The starting design was a 92-residue minibinder that laid three helices against the bacterial conjugal transfer protein TraN and paired its C-terminal strand with a strand of the target. All structures and binding outcomes described here were computed from models of the complex, not measured.

Target sequence: MCHYVGTYCTEKWALIGCVQSKKVYCCFNSKLARIINEQGRNQLQSFQPDMWGVPENPVCRGFTPEEFQMLDFSKIDLTEFFNDIKSNLPLPADVKQGAEQKIYDYYQNVQ

Starting design: GITKKDALRLLKAILLAIFEAQFNDDEDDEVLYRRIKRFFRRFRDDDDDDDDDDDDDDEAEVEARAELFLEELEDAAVDLFGGGNSAREVED

Computed backbone of the complex, before any changes:
């Protein structure tokens, strides 16, 4: 899951102009993280004025704990993420039995 | 129950707690699992018409869903706090 930052020219010829370019992305392993970055960065002064930087020098970093705490999640549309969770969590009986064993093991390993 | 705004605040708090747990191996996972289960039960109630829903909980189902949800949240926390993010370039 990637956010498009921009395109920049890597080779120019006289009179022709740009003859080669690159598209630059910031890539995430988590859909939740992509959504929070795409909608959360504009709430934070530390990401202004160029939330994602420029393609020659993209800003793909994560949030500091202080930045994350300043985010207002009520202004972030997480519908896409919640719909995926509902769709991807059907549990057959065999999975339920396995989860019971993991819960039992968890309590014994913690205490 | 909790409101949608309270559920979102709980989600935010869970993500921060997961991040802190990644740097402190002795975090209390039982408390984290209980918070995730509470969040999941609230979120599920908005969408499920099942008559035997959640008041007398199928605990095994709730725990299985909470574990899968925890994996999703752990992946998100890694990206959110910078561990998994990468810049990618593609020739045009």
């Amino acid at each position: 899951m990637c956010h498009y930052v921009g395109t920049y020219c890597t080779e120019k010829w006289a009179l022709i102009g740009c003859v080669q370019s690159k598209k630059v992305y910031c890539c995430f392993n988590s859909k939740l993280a992509r959504i929070i970055n795409e909608q959360g960065r504009n709430q934070l002064q530390s990401f202004q004025p160029d939330m994602w930087g420029v393609p020659e020098n993209p800003v793909c970093r994560g949030f500091t704990p202080e930045e994350f705490q300043m985010l207002d999640f009520s202004k972030i549309d997480l519908t896409e993420f919640f719909n995926d969770i509902k769709s991807n969590l059907p549990l057959p009986a065999d999975v339920k039995q396995g989860a019971e064993q993991k819960i039992y093991d968890y309590y014994q390993n913690v205490q | 129950g909790i409101t949608k705004k309270d559920a979102l605040r709980l989600l935010k708090a869970i993500l921060l707690a997961i991040f802190e747990a990644q740097f402190n191996d002795d975090e209390d996972d039982e408390v984290l699992y209980r918070r995730i289960k509470r969040f999941f039960r609230r979120f599920r109630d908005d969408d499920d018409d099942d008559d035997d829903d959640d008041d007398d909980d199928d605990e095994a189902e709730v725990e299985a869903r909470a574990e899968l949800f925890l994996e999703e949240l752990e992946d998100a926390a890694v990206d959110l706090f910078g561990g998994g993010n990468s810049a990618r370039e593609v020739e045009d």

Target residues are labelled as such, and all others belong to the binder. In helix 1, L8, L11, L15 and L16 covered a hydrophobic surface that included target L32, F68, F73 and F82. Helix 2 met target F82 and L89, while the end of helix 3 placed L80 against target A33, I36, F63 and F68. The strand made backbone hydrogen bonds with target S21, K23, Y25 and C27.

The first mutant was L8N/E91P. L8 in helix 1 had touched target F73 and F82, and E91 in the strand had met target Q20 and K22. With both changes in place, the binder was predicted to match the starting design. N8 hydrogen-bonded to the backbone of target F73, perhaps offsetting lost hydrophobic contact, while P91 made little contact.

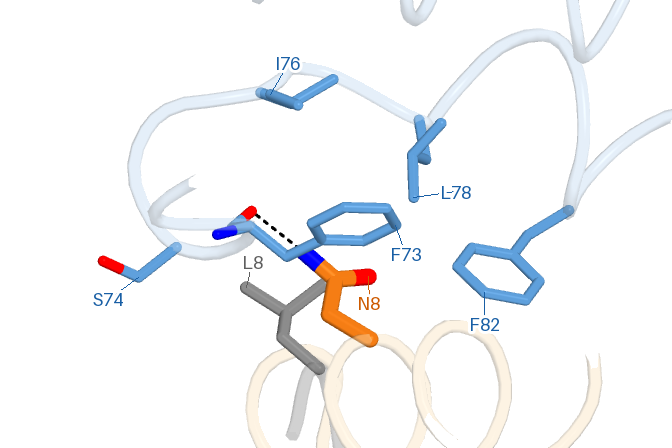
L8N beside target F73, L78 and F82, with the old side chain gray, the new one orange and target residues blue. The close-ups each come from a single predicted structure, whose polar contacts are dashed; the text goes by what most predictions agree on, which may be fewer bonds.

F43Y/A87S altered F43 in helix 2, which rested on target F82, and A87 in the strand, which grazed target Y25. Modelling suggested unchanged binding. Y43 only brushed target K86 and S87 stayed peripheral, so the original ring contact seemed dispensable.

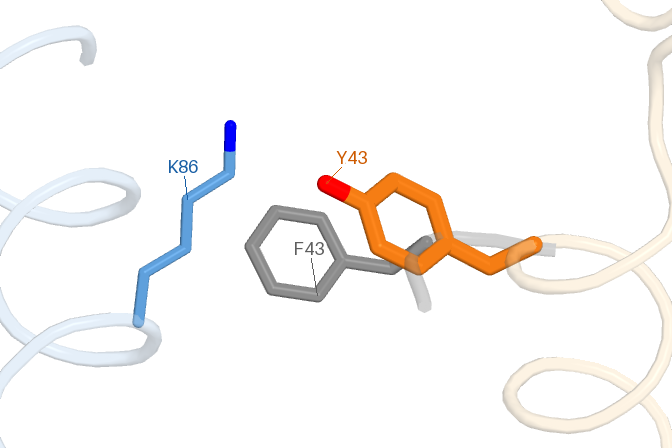
F43Y near target K86, with the old binder laid onto the new pose.

L80I/E89P changed the leucine lying against target A33, I36, F63 and F68, and a strand glutamate salt-bridged to target K22. The predicted outcome for engagement was no change. The pose shifted and the bridge disappeared, but I80 kept most of the hydrophobic contact. New backbone bonds from G84 and N85 to target C60 and C27 may have compensated.

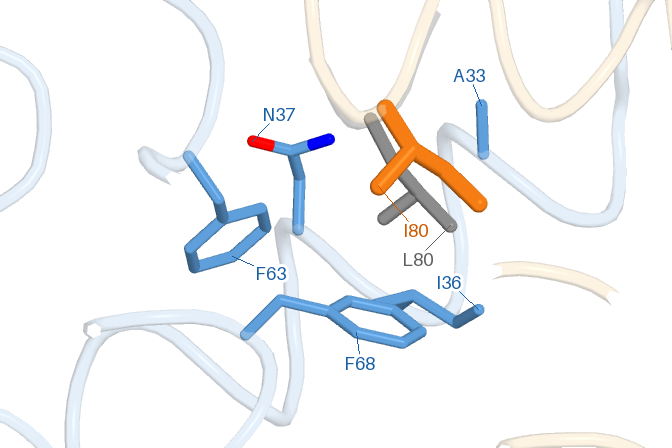
L80I among target A33, I36, F63 and F68.

L8V/E91N replaced the leucine on target F73 and F82 and the glutamate hydrogen-bonded to target Q20. With these included, the binder was expected to track the starting design closely. V8 preserved the aromatic contacts and reached target L78, suggesting that a smaller hydrophobic residue sufficed. N91 lost the hydrogen bond.

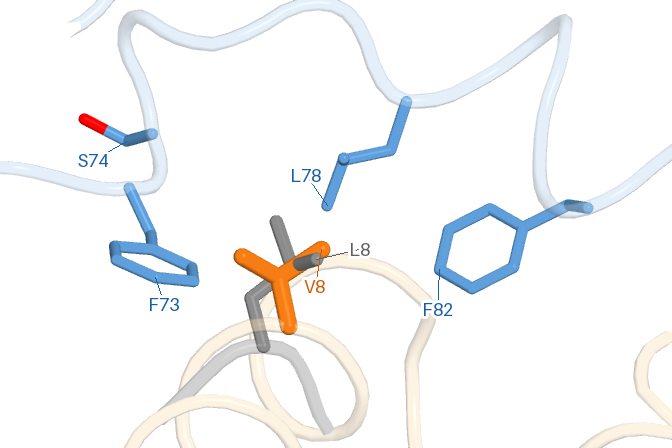
L8V beside target F73, L78 and F82.

In E63D/V90K, the helix 3 glutamate had no stable target contact, while V90 in the strand lay against target Y25. Computed affinity stayed where it was. Despite a shifted pose, K90 retained that contact and the backbone bond to target K23, as expected for pairing that depends mainly on the backbone.

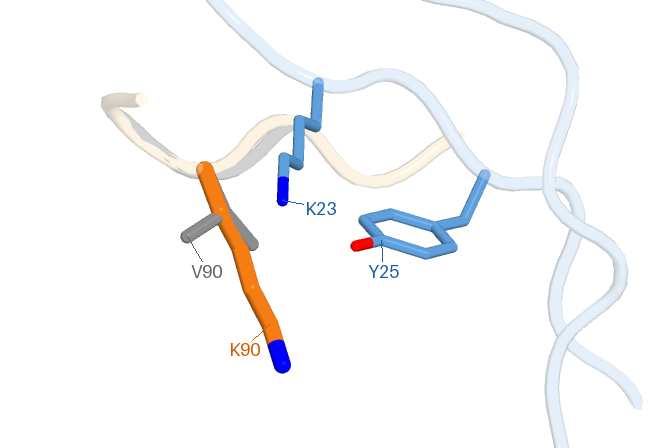
V90K beside target K23 and Y25.

R44I/G82A changed a helix 2 arginine without lasting target contact and a helix 3 glycine that grazed target G62. In the models, this binder appeared to outbind the starting design, and it became the current lead. I44 settled against target F82 and I85, A82 remained marginal, and E72 reached target I85. The pose shifted, with N85 replacing S86 as the backbone partner of target C27. Added hydrophobic contact was a plausible cause, although neither change was tested alone.

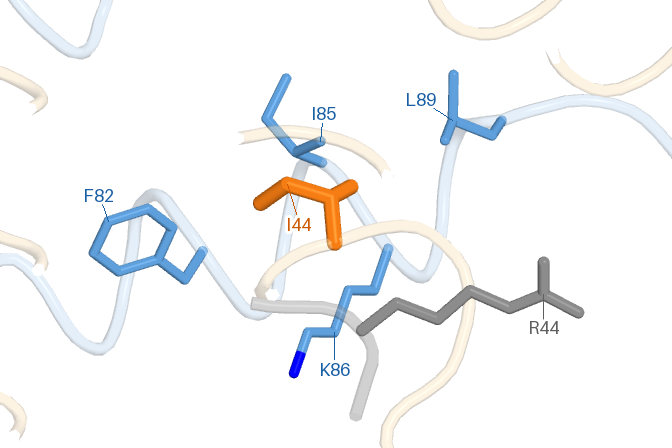
R44I near target F82, I85, K86 and L89.

K5D/F81S was made on this lead, where K5 in helix 1 touched target S74 and F81 in helix 3 lay against target T64 and F68. Modelling suggested poorer binding. D5 and S81 only skimmed the target, and E72 left target I85. Uncovering the hydrophobic target F68 was a likely cost, though K5D may have contributed.

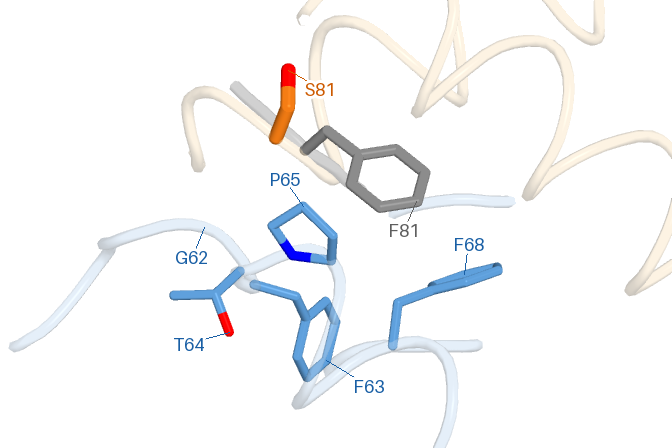
F81S near target F63, T64 and F68.

V31E/G84D replaced a helix 2 valine outside the interface and a loop glycine whose backbone bonded to target C60. The predicted outcome for engagement was no change. D84 lost that bond and some strand pairing went too, but new bonds from A82 and N85 to target G62 and C60 may have balanced the losses.

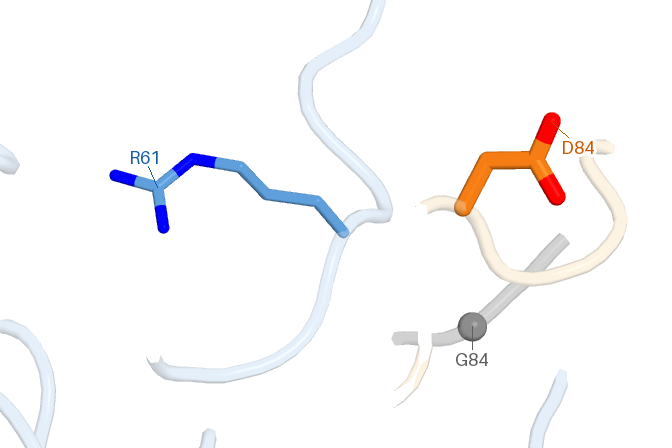
G84D near target R61, with the old binder laid onto the new pose.

L68V/E72L altered helix 3 residues touching target P90 and I85, respectively. With both included, the binder was expected to track the current lead closely. V68 moved to target L91 and L72 stayed on target I85, apparently exchanging contacts for others of similar worth.

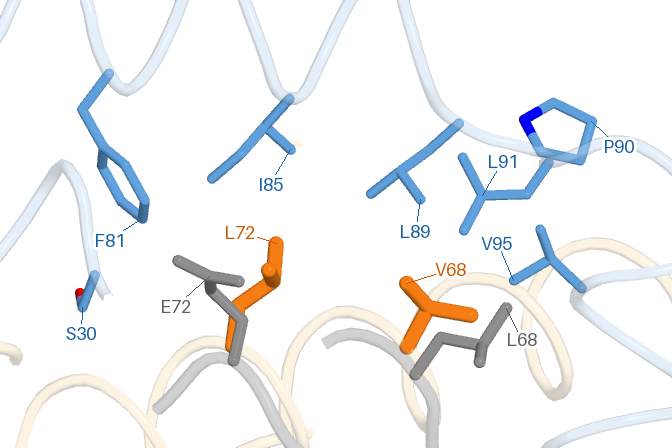
L68V/E72L near target I85, P90 and L91.

In D79E/R88K, the helix 3 aspartate had hydrogen-bonded to the backbone of target N29 and S30, and the strand arginine to target Y8. Computed affinity held level. Both replacements kept their charges and those bonds, which probably explained the tolerance.

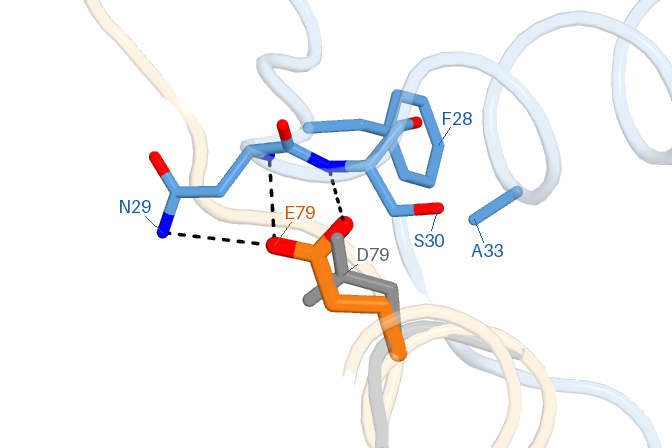
D79E beside target F28, N29, S30 and A33.

E61D/F81V shortened two helix 3 side chains, one touching target P92 and K96, the other target T64 and F68. With these in place, the binder was predicted to underperform the current lead. D61 kept only target P92, and V81 seemed too short to replace the ring. F19 picked up target F63, T64 and F68, evidently without making up the difference.

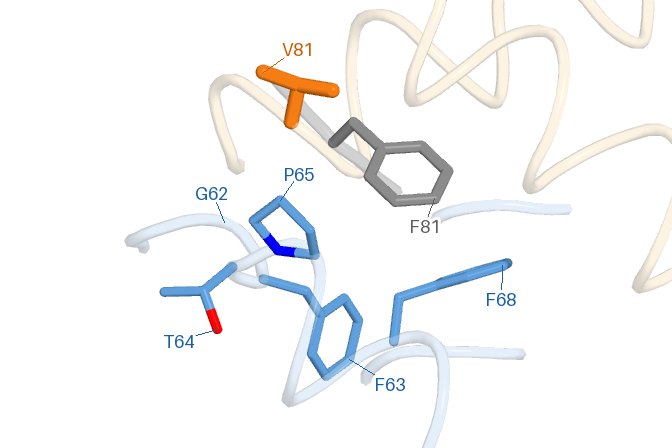
F81V near target F63, T64 and F68.

E72A/F81L removed the glutamate on target I85 and the ring on target T64 and F68. The calculations suggested poorer binding. A72 touched target F81, while L81 merely brushed target G62 and F63. Hydrophobicity alone seemed insufficient at binder position 81, although E72A could have shared the blame.

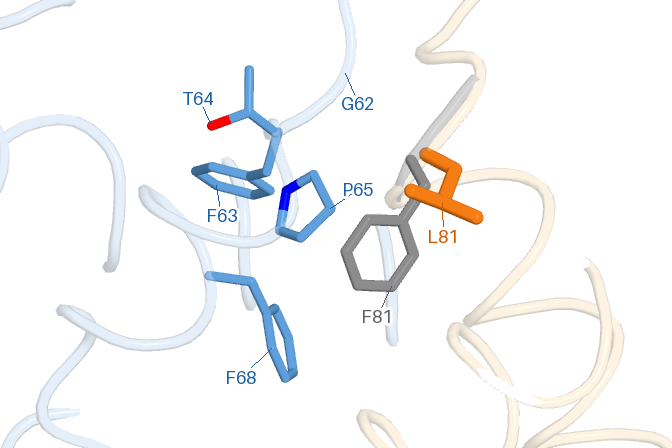
F81L near target G62, F63, T64 and F68.

F43K/F81W changed F43, which in this lead only grazed target K86, and enlarged the ring on target T64 and F68. The predicted outcome for engagement was a loss. The pose shifted, K43 found no stable partner, and W81 failed to reproduce the phenylalanine contacts. F40 and I44 also left target L89 and F82, respectively. Either an oversized ring or a charge near that hydrophobic patch could have been responsible.

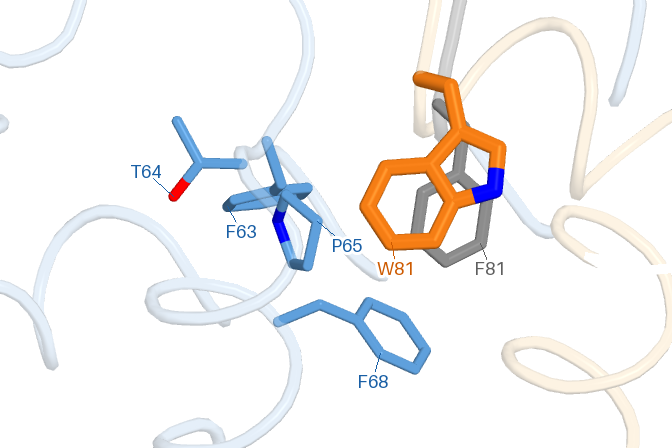
F81W near target T64 and F68, with the old binder laid onto the new pose.

F40I/A76L altered F40 in helix 2, which touched target L89, and A76 in helix 3, which sat against target L32. With this pair included, the binder was expected to underperform the current lead. I40 lost contact, and although L76 reached target A33, the pose shifted and L15, I44 and R65 each gave up a partner. Leucine may have crowded a site suited to alanine, or the missing ring may have loosened helix 2.

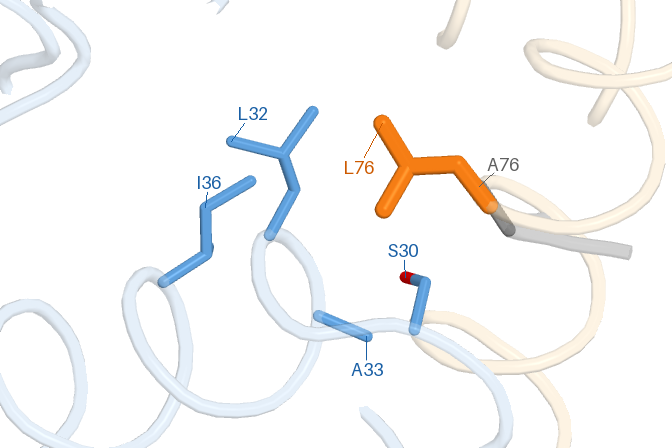
A76L near target L32 and A33, with the old binder laid onto the new pose.

I44A/E72Y changed two residues that both touched target I85, with I44 also on target F82. Predicted affinity fell. Y72 lay against target L32 and F81 and hydrogen-bonded to the backbone of the former, but A44 no longer reached the target. This fitted a useful role for isoleucine, without excluding a penalty from the bulky tyrosine.

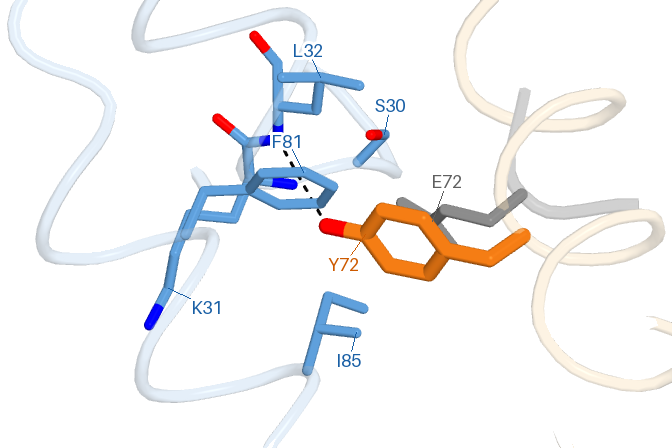
E72Y among target L32, F81 and I85.

F43L/E61I replaced the helix 2 ring that grazed target K86 and the helix 3 glutamate on target P92 and K96. In the models, this binder appeared to outbind the current lead and replaced it, carrying R44I/G82A forward. L43 met target F82 and I61 reached target I103. A7, L11 and F40 gained target F82, L32 and I85, respectively, while F40 left target L89, I44 left target F82 and E72 left target I85. A better overall hydrophobic fit was the likely reason, with the credit not separable between the changes.

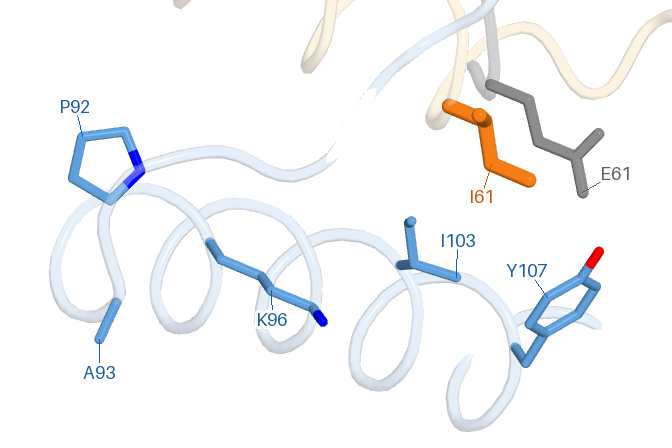
E61I near target P92, K96 and I103.

L8A/D79E was made on the new lead, where L8 touched target F73, L78 and F82 and D79 bonded to the backbone of target N29 and S30. Modelling suggested unchanged binding. E79 kept those bonds. A8 retained only target F73, but L11 took up target L78, possibly covering for the smaller side chain.

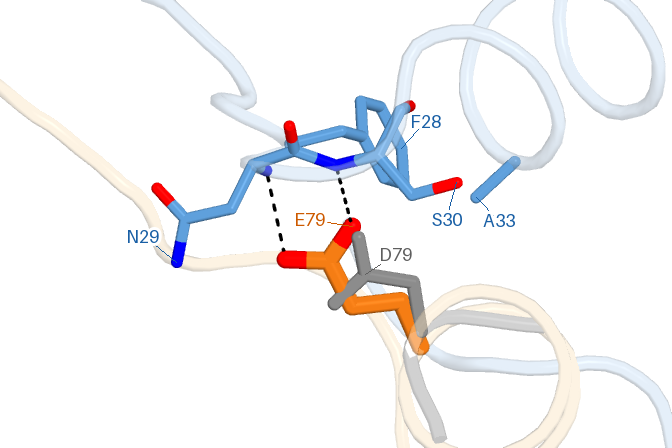
D79E near target F28, N29 and S30.

L73K/E89D changed a helix 3 leucine lightly touching target L32 and F81, and a strand glutamate now hydrogen-bonded to target Y25. The predicted outcome for engagement was a large loss. K73 lay against target F81, D89 kept its backbone pairing but lost the bond to target Y25, and A7 and F69 left target F82 and I85, respectively. A charge in hydrophobic surroundings was the likelier cause, since E89P had been tolerated, though in an earlier design with different strand pairing.

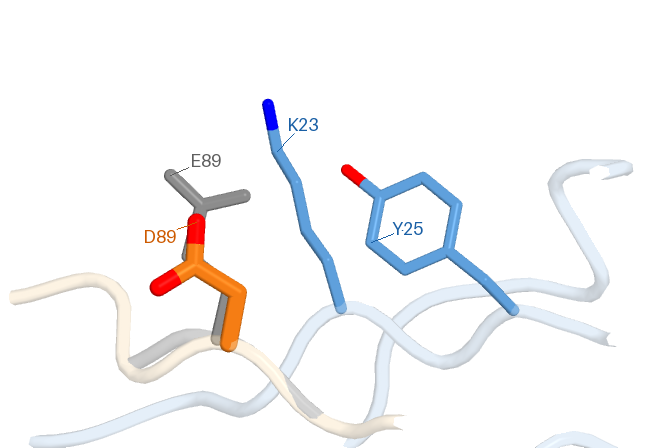
E89D beside target K23 and Y25.

D46L/D92N replaced a loop aspartate without stable target contact and the terminal aspartate, which skimmed target V19 and S21. With both included, the binder was expected to underperform the current lead. Neither new residue made substantial contact, yet A7, F40 and E91 lost target F82, I85 and K23, respectively. Contacts at the changed sites did not explain the result.

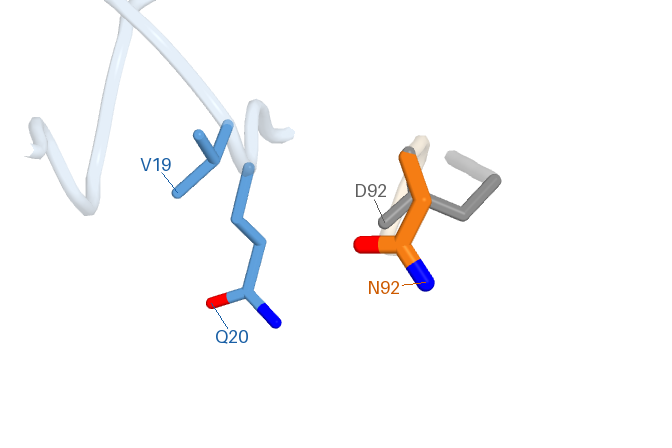
D92N near target V19 and Q20, with the old binder laid onto the new pose.

The best design overall carried F43L/R44I/E61I/G82A. It was predicted to bind far better than the starting design, and its interface was modelled with confidence.

Final design: GITKKDALRLLKAILLAIFEAQFNDDEDDEVLYRRIKRFFRRLIDDDDDDDDDDDDDDEAIVEARAELFLEELEDAAVDLFAGGNSAREVED

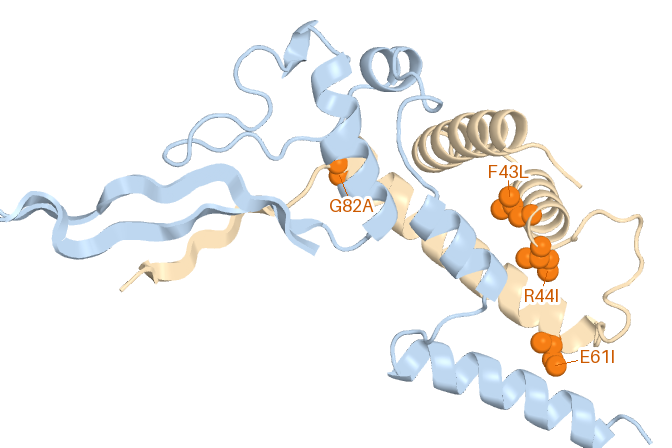
The final complex, with the target pale blue, the binder pale orange and side chains that differ from the start as orange spheres.

Taken together, the predictions favored broad hydrophobic coverage of TraN, supported by strand pairing. L8, L11, L15 and L16 covered the surface around target F68 and F73, while A76 and L80 fitted against target L32, A33 and I36. Phenylalanine was preferred at binder position 81, against target T64 and F68: mutants with serine, valine, leucine or tryptophan there all fared worse, though each carried a second change. Both gains came with aliphatic residues, at position 44 and then at 43 and 61. In the final model L43 met target F82 and I61 met target I103, while F40 rather than I44 covered target I85.

Among polar contacts, the models accepted aspartate or glutamate at position 79 for bonding to the backbone of target N29 and S30. The strand running along target S21 to C27 relied largely on its backbone and tolerated varied side chains, and position 8 accepted smaller residues. The predictions favored keeping F81 and, with the caution due to paired changes, avoiding bulk at position 76, loss of the ring at 40, truncation at 44 and especially a charge at 73 beside target F81.